# Side-chain replacements in a minibinder against plastocyanin

The target was plastocyanin, a member of a family of copper proteins known for carrying electrons. The binder was a helical miniprotein of 72 residues.

Target sequence: MRCLFAIATLSMLSAAPAFAGRVAIEVVDAAGKPIPDAVVTLAPNPGTPARSGAAATHFVDQKDETFIPYVTALRVGDSVVFRNSDITRHHVYSFSALQKFEYMLAPGESSAPLVMNNPGNAAVGCNIHDHMLTYLYVTKDPEMAVTDAKGRASIDGLAAGGYKAHAWHPQLRPGITLPIQGVTVAEGAPATLRFVLALLPNPRGPMDREHIGY

Starting binder sequence: SRFARYAAREIEKIERVLESPGVTPEQRRTAIPKLAHLEIALGAMPPSPLAQQVLRKARELYDRTEREVAAQ

The site combined strands and loops of the target, including the segments around A97, R173 and P201. In the starting design, binder helix 2 placed A36 against target P201, H37 against P203, and I40 against Q171, L200 and P203. Binder E39, on the same helix, and D63, on helix 3, formed salt bridges with target R173.

Every structure here was predicted and every binding outcome was inferred from those predictions, with nothing measured. Each trial made a replacement in the best design so far, called the parent sequence, and was compared with it.

## Trial 1: P33A

P33A, in binder helix 2, was predicted to be harmless but brought no gain. The proline had only grazed target P201, and the alanine made no consistent contact, so there was probably little to lose. The parent sequence kept P33.

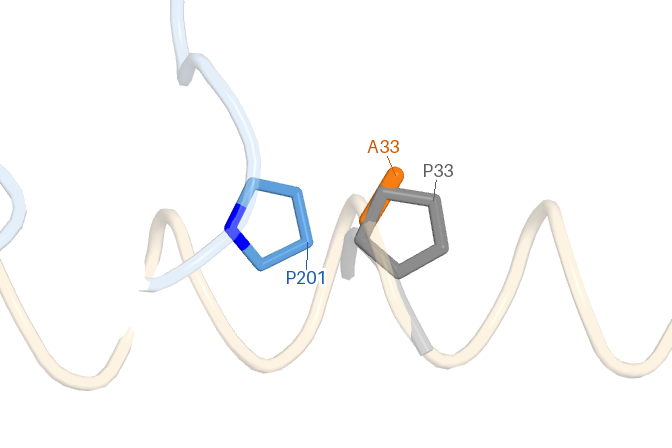
P33A beside target P201, with the old side chain in gray, the new one in orange and the target in blue. Each close-up shows one of several predicted models, with close polar atoms joined by dashes; a bond that most other predictions lack is treated as absent in the text.

## Trial 2: D63E

D63E, in helix 3, was disfavored by the calculation. Both acids formed a salt bridge with target R173. With the glutamate, binder E39 stopped packing against R173, while binder F3 gained contact with target F95. The extra methylene may have disturbed the arrangement around the arginine. D63 was retained.

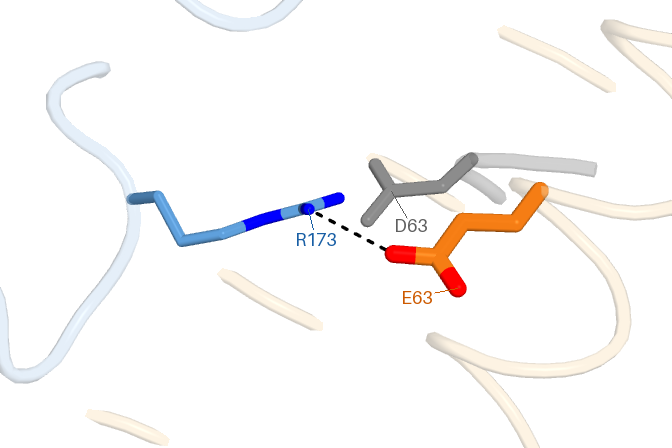
D63E shown with target R173.

## Trial 3: A44L

With A44L, in helix 2, predicted affinity was higher. The alanine had only brushed target S96 and A97. The leucine lay against the target strand at N121, A122 and A123, and its backbone formed a hydrogen bond with the backbone of target A97. The longer side chain probably covered surface that a methyl group could not reach. A44L entered the parent sequence.

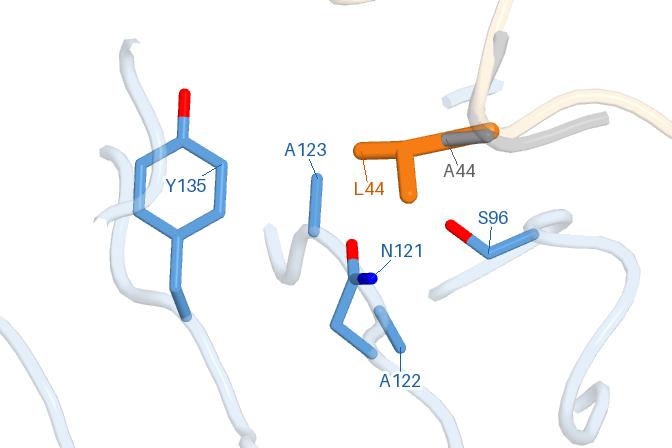
A44L among target S96, N121, A122, A123 and Y135.

## Trial 4: D63E

D63E, now made alongside L44, was again inferior by the score and was dropped. The salt bridge to target R173 survived, and the contacts offered no explanation. The same result in two backgrounds suggested that side-chain length mattered here even when charge was preserved.

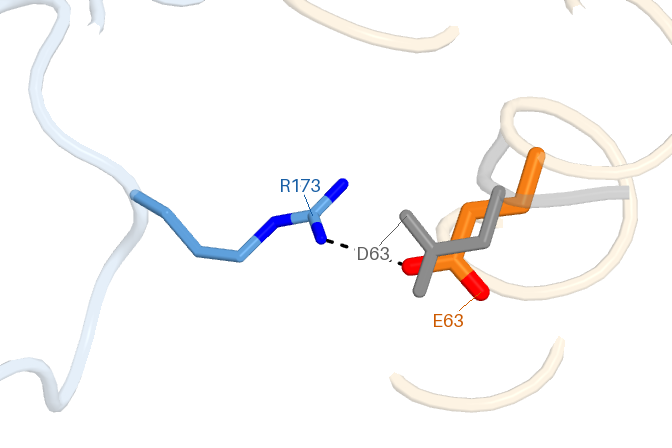
D63E in the L44 background, with target R173.

## Trial 5: A36Y

A36Y, in helix 2, was computed to be strongly unfavorable. The alanine had rested against target P201, whereas the tyrosine variant could not be placed reliably on the target. Alanine lets a helix approach another surface closely, and a phenol ring was probably too large for that gap. A36 stayed.

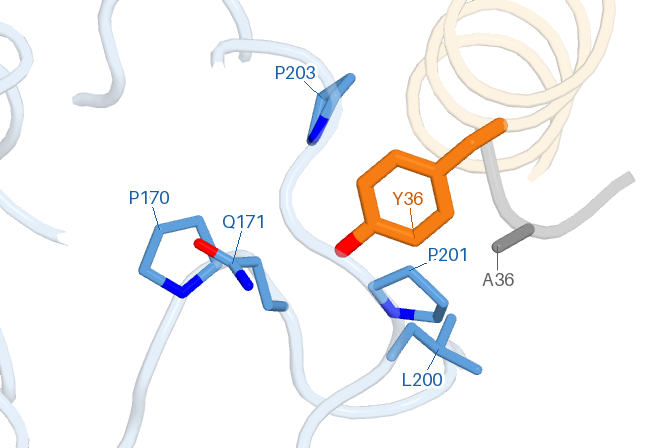
A36Y with target P170, Q171, L200, P201 and P203.

## Trial 6: E10R

E10R, in helix 1, left predicted affinity about the same. The glutamate had no lasting target contact, while the arginine formed salt bridges with target D208 and E210. Ion pairs at the edge of an interface often barely repay the cost of displacing water and ordering side chains, which may have been the case here. The replacement was not adopted.

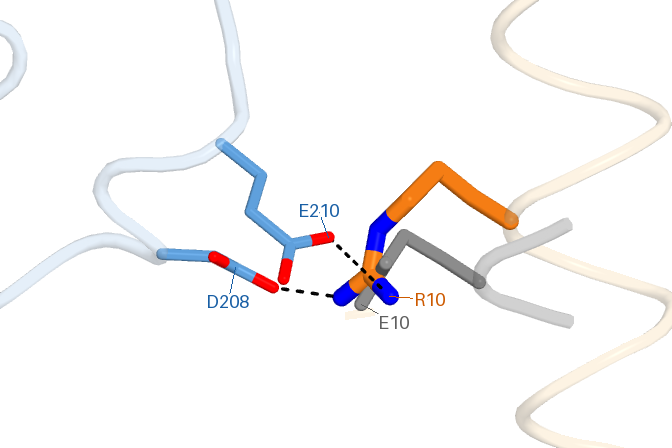
E10R shown with target D208 and E210.

## Trial 7: E39W

E39W, in helix 2, was heavily disfavored by the calculation. The glutamate had lain against target R173 and P174 and formed a salt bridge with the arginine. Tryptophan touched both residues and L200, but could not supply the charge.

The binder also shifted. Its F3, H37 and I40 gained contacts with target F95, L133 and Y135, respectively, while its R59 left target R173 and lost a hydrogen bond to the P174 backbone. The added packing apparently could not make up for the lost polar interactions, and the parent sequence was unchanged.

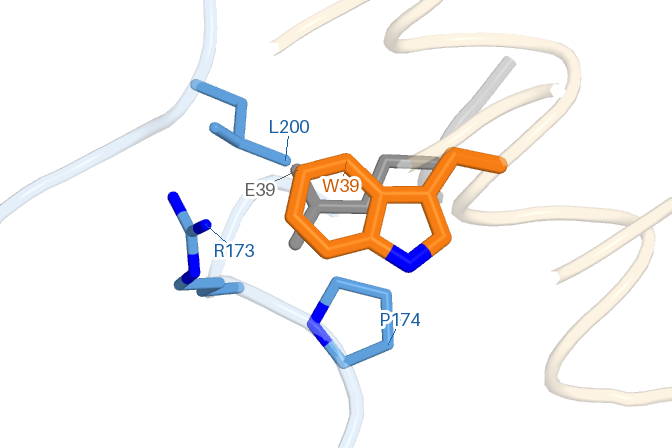
E39W with target R173, P174 and L200.

## Trial 8: I40H

Predicted affinity was far lower with I40H, in helix 2. The isoleucine had fitted against target Q171 and L200, and with histidine the model found no dependable binding arrangement. A flat, polar ring was plausibly a poor substitute for a branched hydrocarbon in this space. The replacement was discarded.

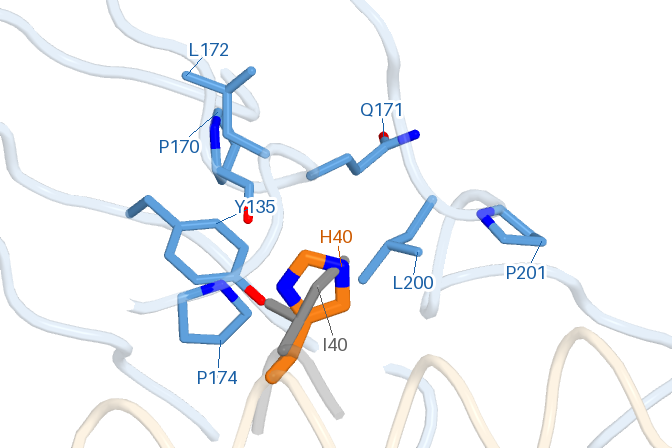
I40H amid target residues including Y135, Q171, P174 and L200.

## Trial 9: I40F

I40F was predicted to be very harmful as well. The isoleucine's contacts with target Q171 and L200 again gave way to an uncertain placement of the binder. Because phenylalanine is nonpolar, polarity alone could not explain both results at this position, and the bulk or shape of a ring was the likelier problem. I40 remained.

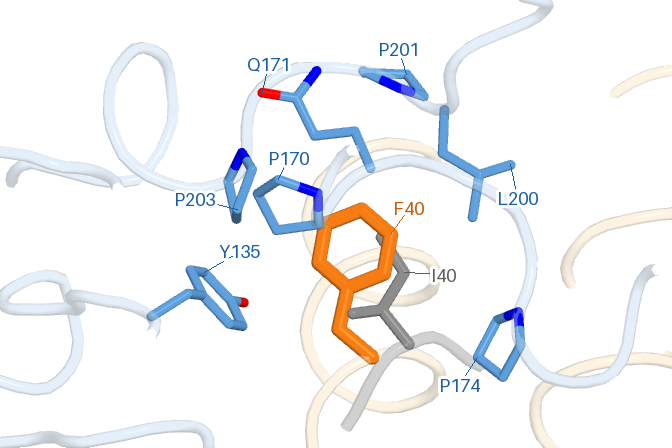
I40F with surrounding target residues, including Y135, Q171, L200 and P203.

## Trial 10: M45L

M45L, in the loop after helix 2, was neutral by the score. Methionine had made only glancing contact with target F95 and A97, whereas leucine settled against F95. An aliphatic side chain suits an aromatic neighbor, but exchanging one nonpolar residue for another seemed to add little. The parent sequence kept M45.

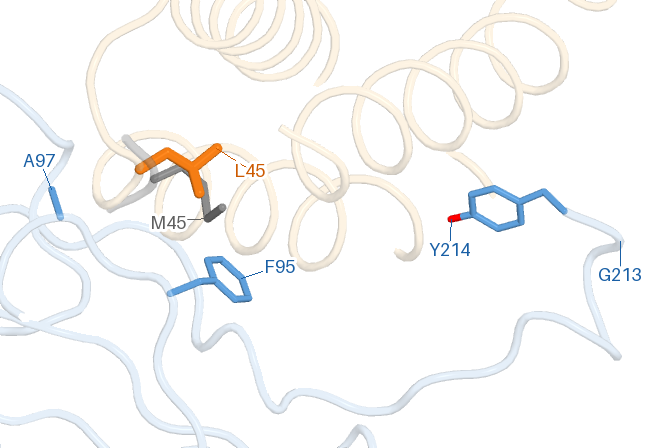
M45L with target F95, A97, G213 and Y214.

## Trial 11: H37L

H37L, in helix 2, was computed to be unfavorable. The histidine had contacted target P203 and Y214, and leucine kept only P203. Binder L44 also lost its contact with target A122. The imidazole ring may have suited the neighboring tyrosine better than an aliphatic group did, or helped to seat the helix. H37 was retained.

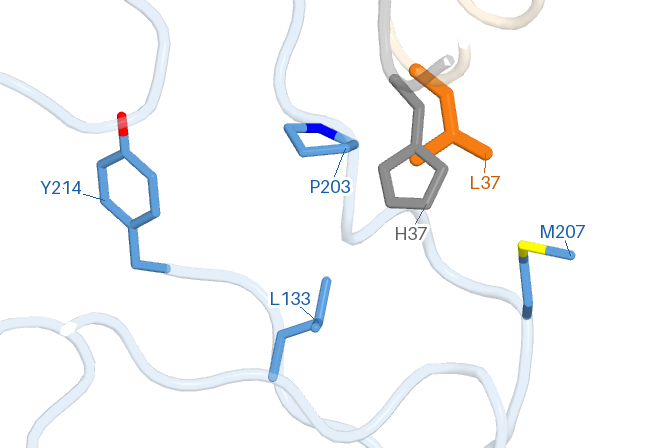
H37L among target L133, P203, M207 and Y214.

## Trial 12: R59D

R59D, in helix 3, was far inferior by the score. Binder R59 had lain against target R173, despite their like charges, and donated a hydrogen bond to the backbone of target P174. Aspartate turned the apparent repulsion into a salt bridge but gave up that hydrogen bond.

Elsewhere, binder E39 exchanged packing against target R173 for L200, and binder I32 and I40 gained contacts with target P201 and Y135, respectively. The backbone hydrogen bond may have been worth more than these gains, and another acid beside binder E39 and D63 may have concentrated too much negative charge. R59 stayed.

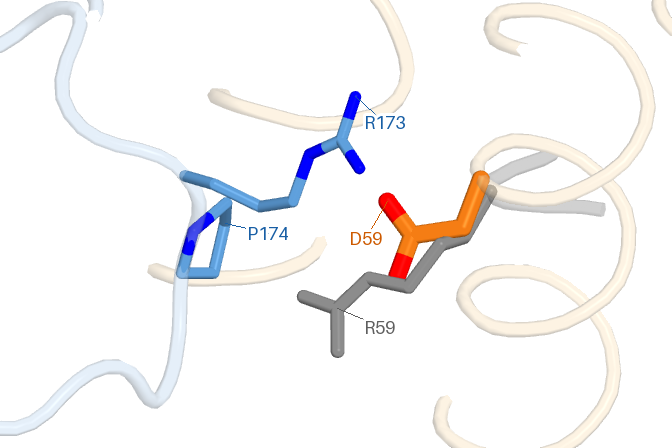
R59D shown with target R173 and P174.

## Trial 13: L44Q

L44Q, in helix 2, was neither favored nor disfavored by the calculation. Glutamine preserved the backbone hydrogen bond with target A97 and the packing against A123. In place of leucine's packing against N121 and A122, it made hydrogen bonds to S96, N121 and the A123 backbone. Binder H37 lost contact with target P203. Polar and nonpolar side chains of similar reach seemed to serve about equally well, and L44 was kept.

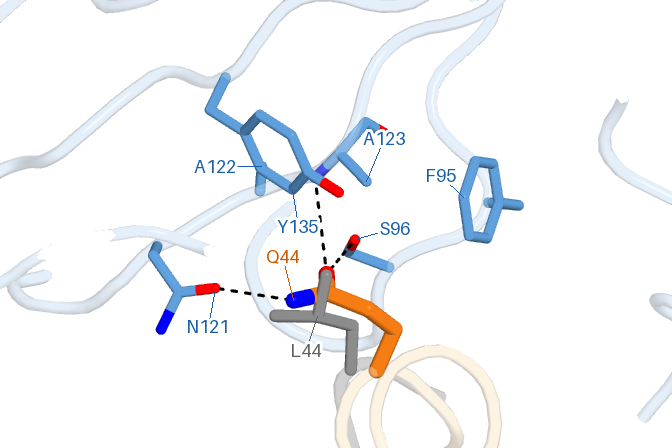
L44Q with target F95, S96, N121, A122, A123 and Y135.

## Trial 14: E10D

E10D, in helix 1, made no appreciable difference to predicted affinity. Neither acid held a stable contact with the target. Taken with E10R, this suggested that the position was insensitive to both length and charge. E10 remained in the parent sequence.

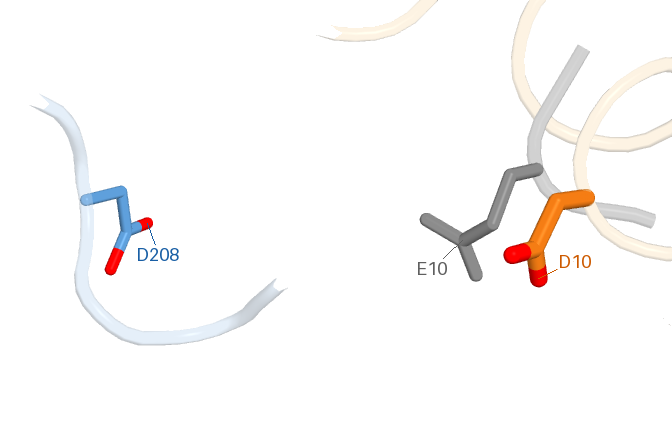
E10D shown with target D208.

## Trial 15: Y6H

Y6H, also in helix 1, was computed to be neutral. Neither the tyrosine nor the histidine engaged the target consistently, so changing the ring probably left the interface much as it had been. The replacement was not carried forward.

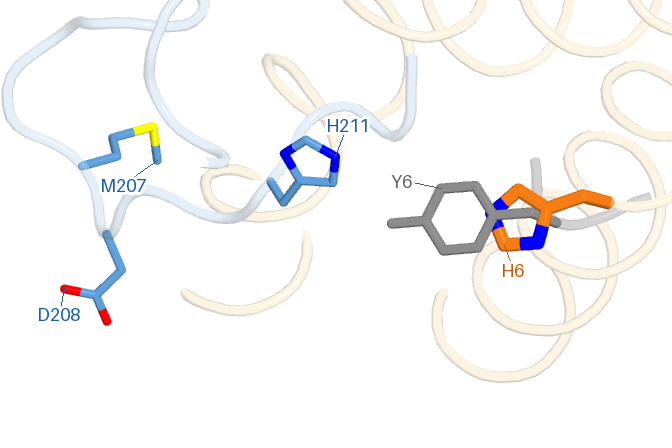
Y6H with target M207, D208 and H211.

## Trial 16: Y62L

Y62L, in helix 3, was favored by the calculation. The tyrosine had contacted target L200 and P201, while leucine touched only P201, and the binder shifted on the target. Binder I32 now reached target P201, H37 reached L133, and E39 packed against L200 instead of R173 while keeping its salt bridge. The smaller side chain may have let helix 2 settle into a better position. Y62L joined A44L in the parent sequence.

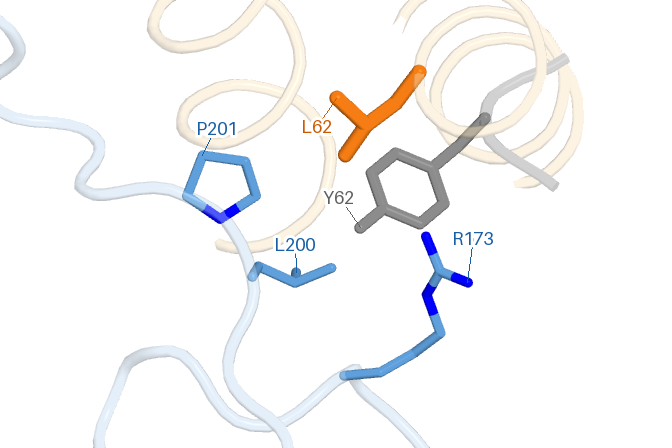
Y62L with target R173, L200 and P201.

## Trial 17: E39D

E39D, in helix 2, was predicted to be helpful. Both acids formed the salt bridge with target R173, but the aspartate packed against that arginine, whereas the glutamate had lain against P174 and L200.

Binder K34 gained a salt bridge with target D130, and binder A36 gained contact with target P203. Binder I40 met target P174 and left Y135, Q171 and P203. The shorter acid probably preserved the charge pairing while allowing a better fit along the helix. E39D was carried forward.

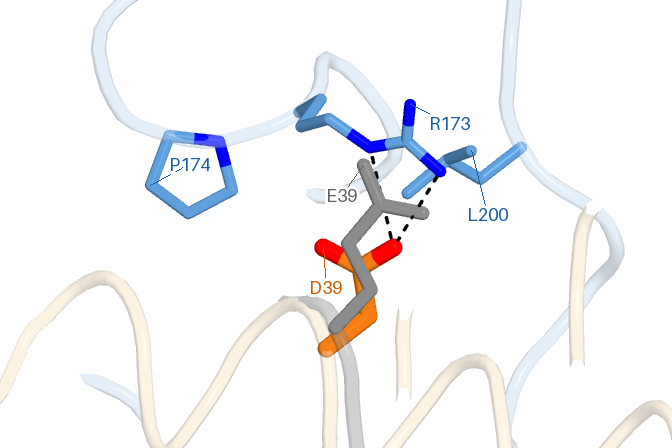
E39D with target R173, P174 and L200.

## The final design and what the target wants

The best design carried E39D/A44L/Y62L. It was far superior to the starting design by the score, and its interface was predicted with confidence.

Final binder sequence: SRFARYAAREIEKIERVLESPGVTPEQRRTAIPKLAHLDIALGLMPPSPLAQQVLRKARELLDRTEREVAAQ

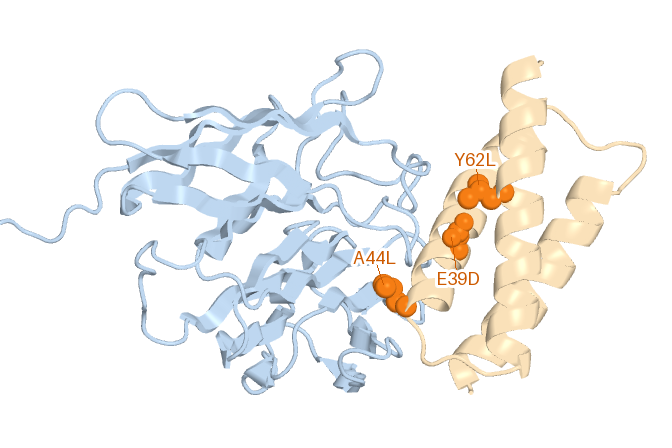
The whole final complex, with the target in pale blue, the binder in pale orange and the side chains that differ from the start as orange spheres.

The predictions favored an interface carried by binder helix 2 and supported by helix 3. On helix 2, they favored a small residue at position 36 against target P201 and P203, histidine over leucine at 37, and a branched aliphatic residue at 40 against target P174 and L200. Binder position 44 benefited from enough length to reach the target strand from N121 to A123, which either leucine or glutamine supplied. On helix 3, leucine was preferred to tyrosine at position 62, beside target P201.

Around target R173, the predictions favored short acids at binder positions 39 and 63, together with an arginine at 59 that could donate a hydrogen bond to the target P174 backbone. Binder positions 6, 10, 33 and 45 were indifferent to the replacements tried.

The changes to avoid, by these calculations, were aromatic rings at binder positions 36, 39 and 40 and charge reversal at 59, with smaller penalties for leucine at 37 and glutamate at 63. New contacts or salt bridges did not by themselves raise predicted affinity. What the predictions favored was a helix with compact side chains facing the target's proline-rich loops, and acids of suitable length around R173.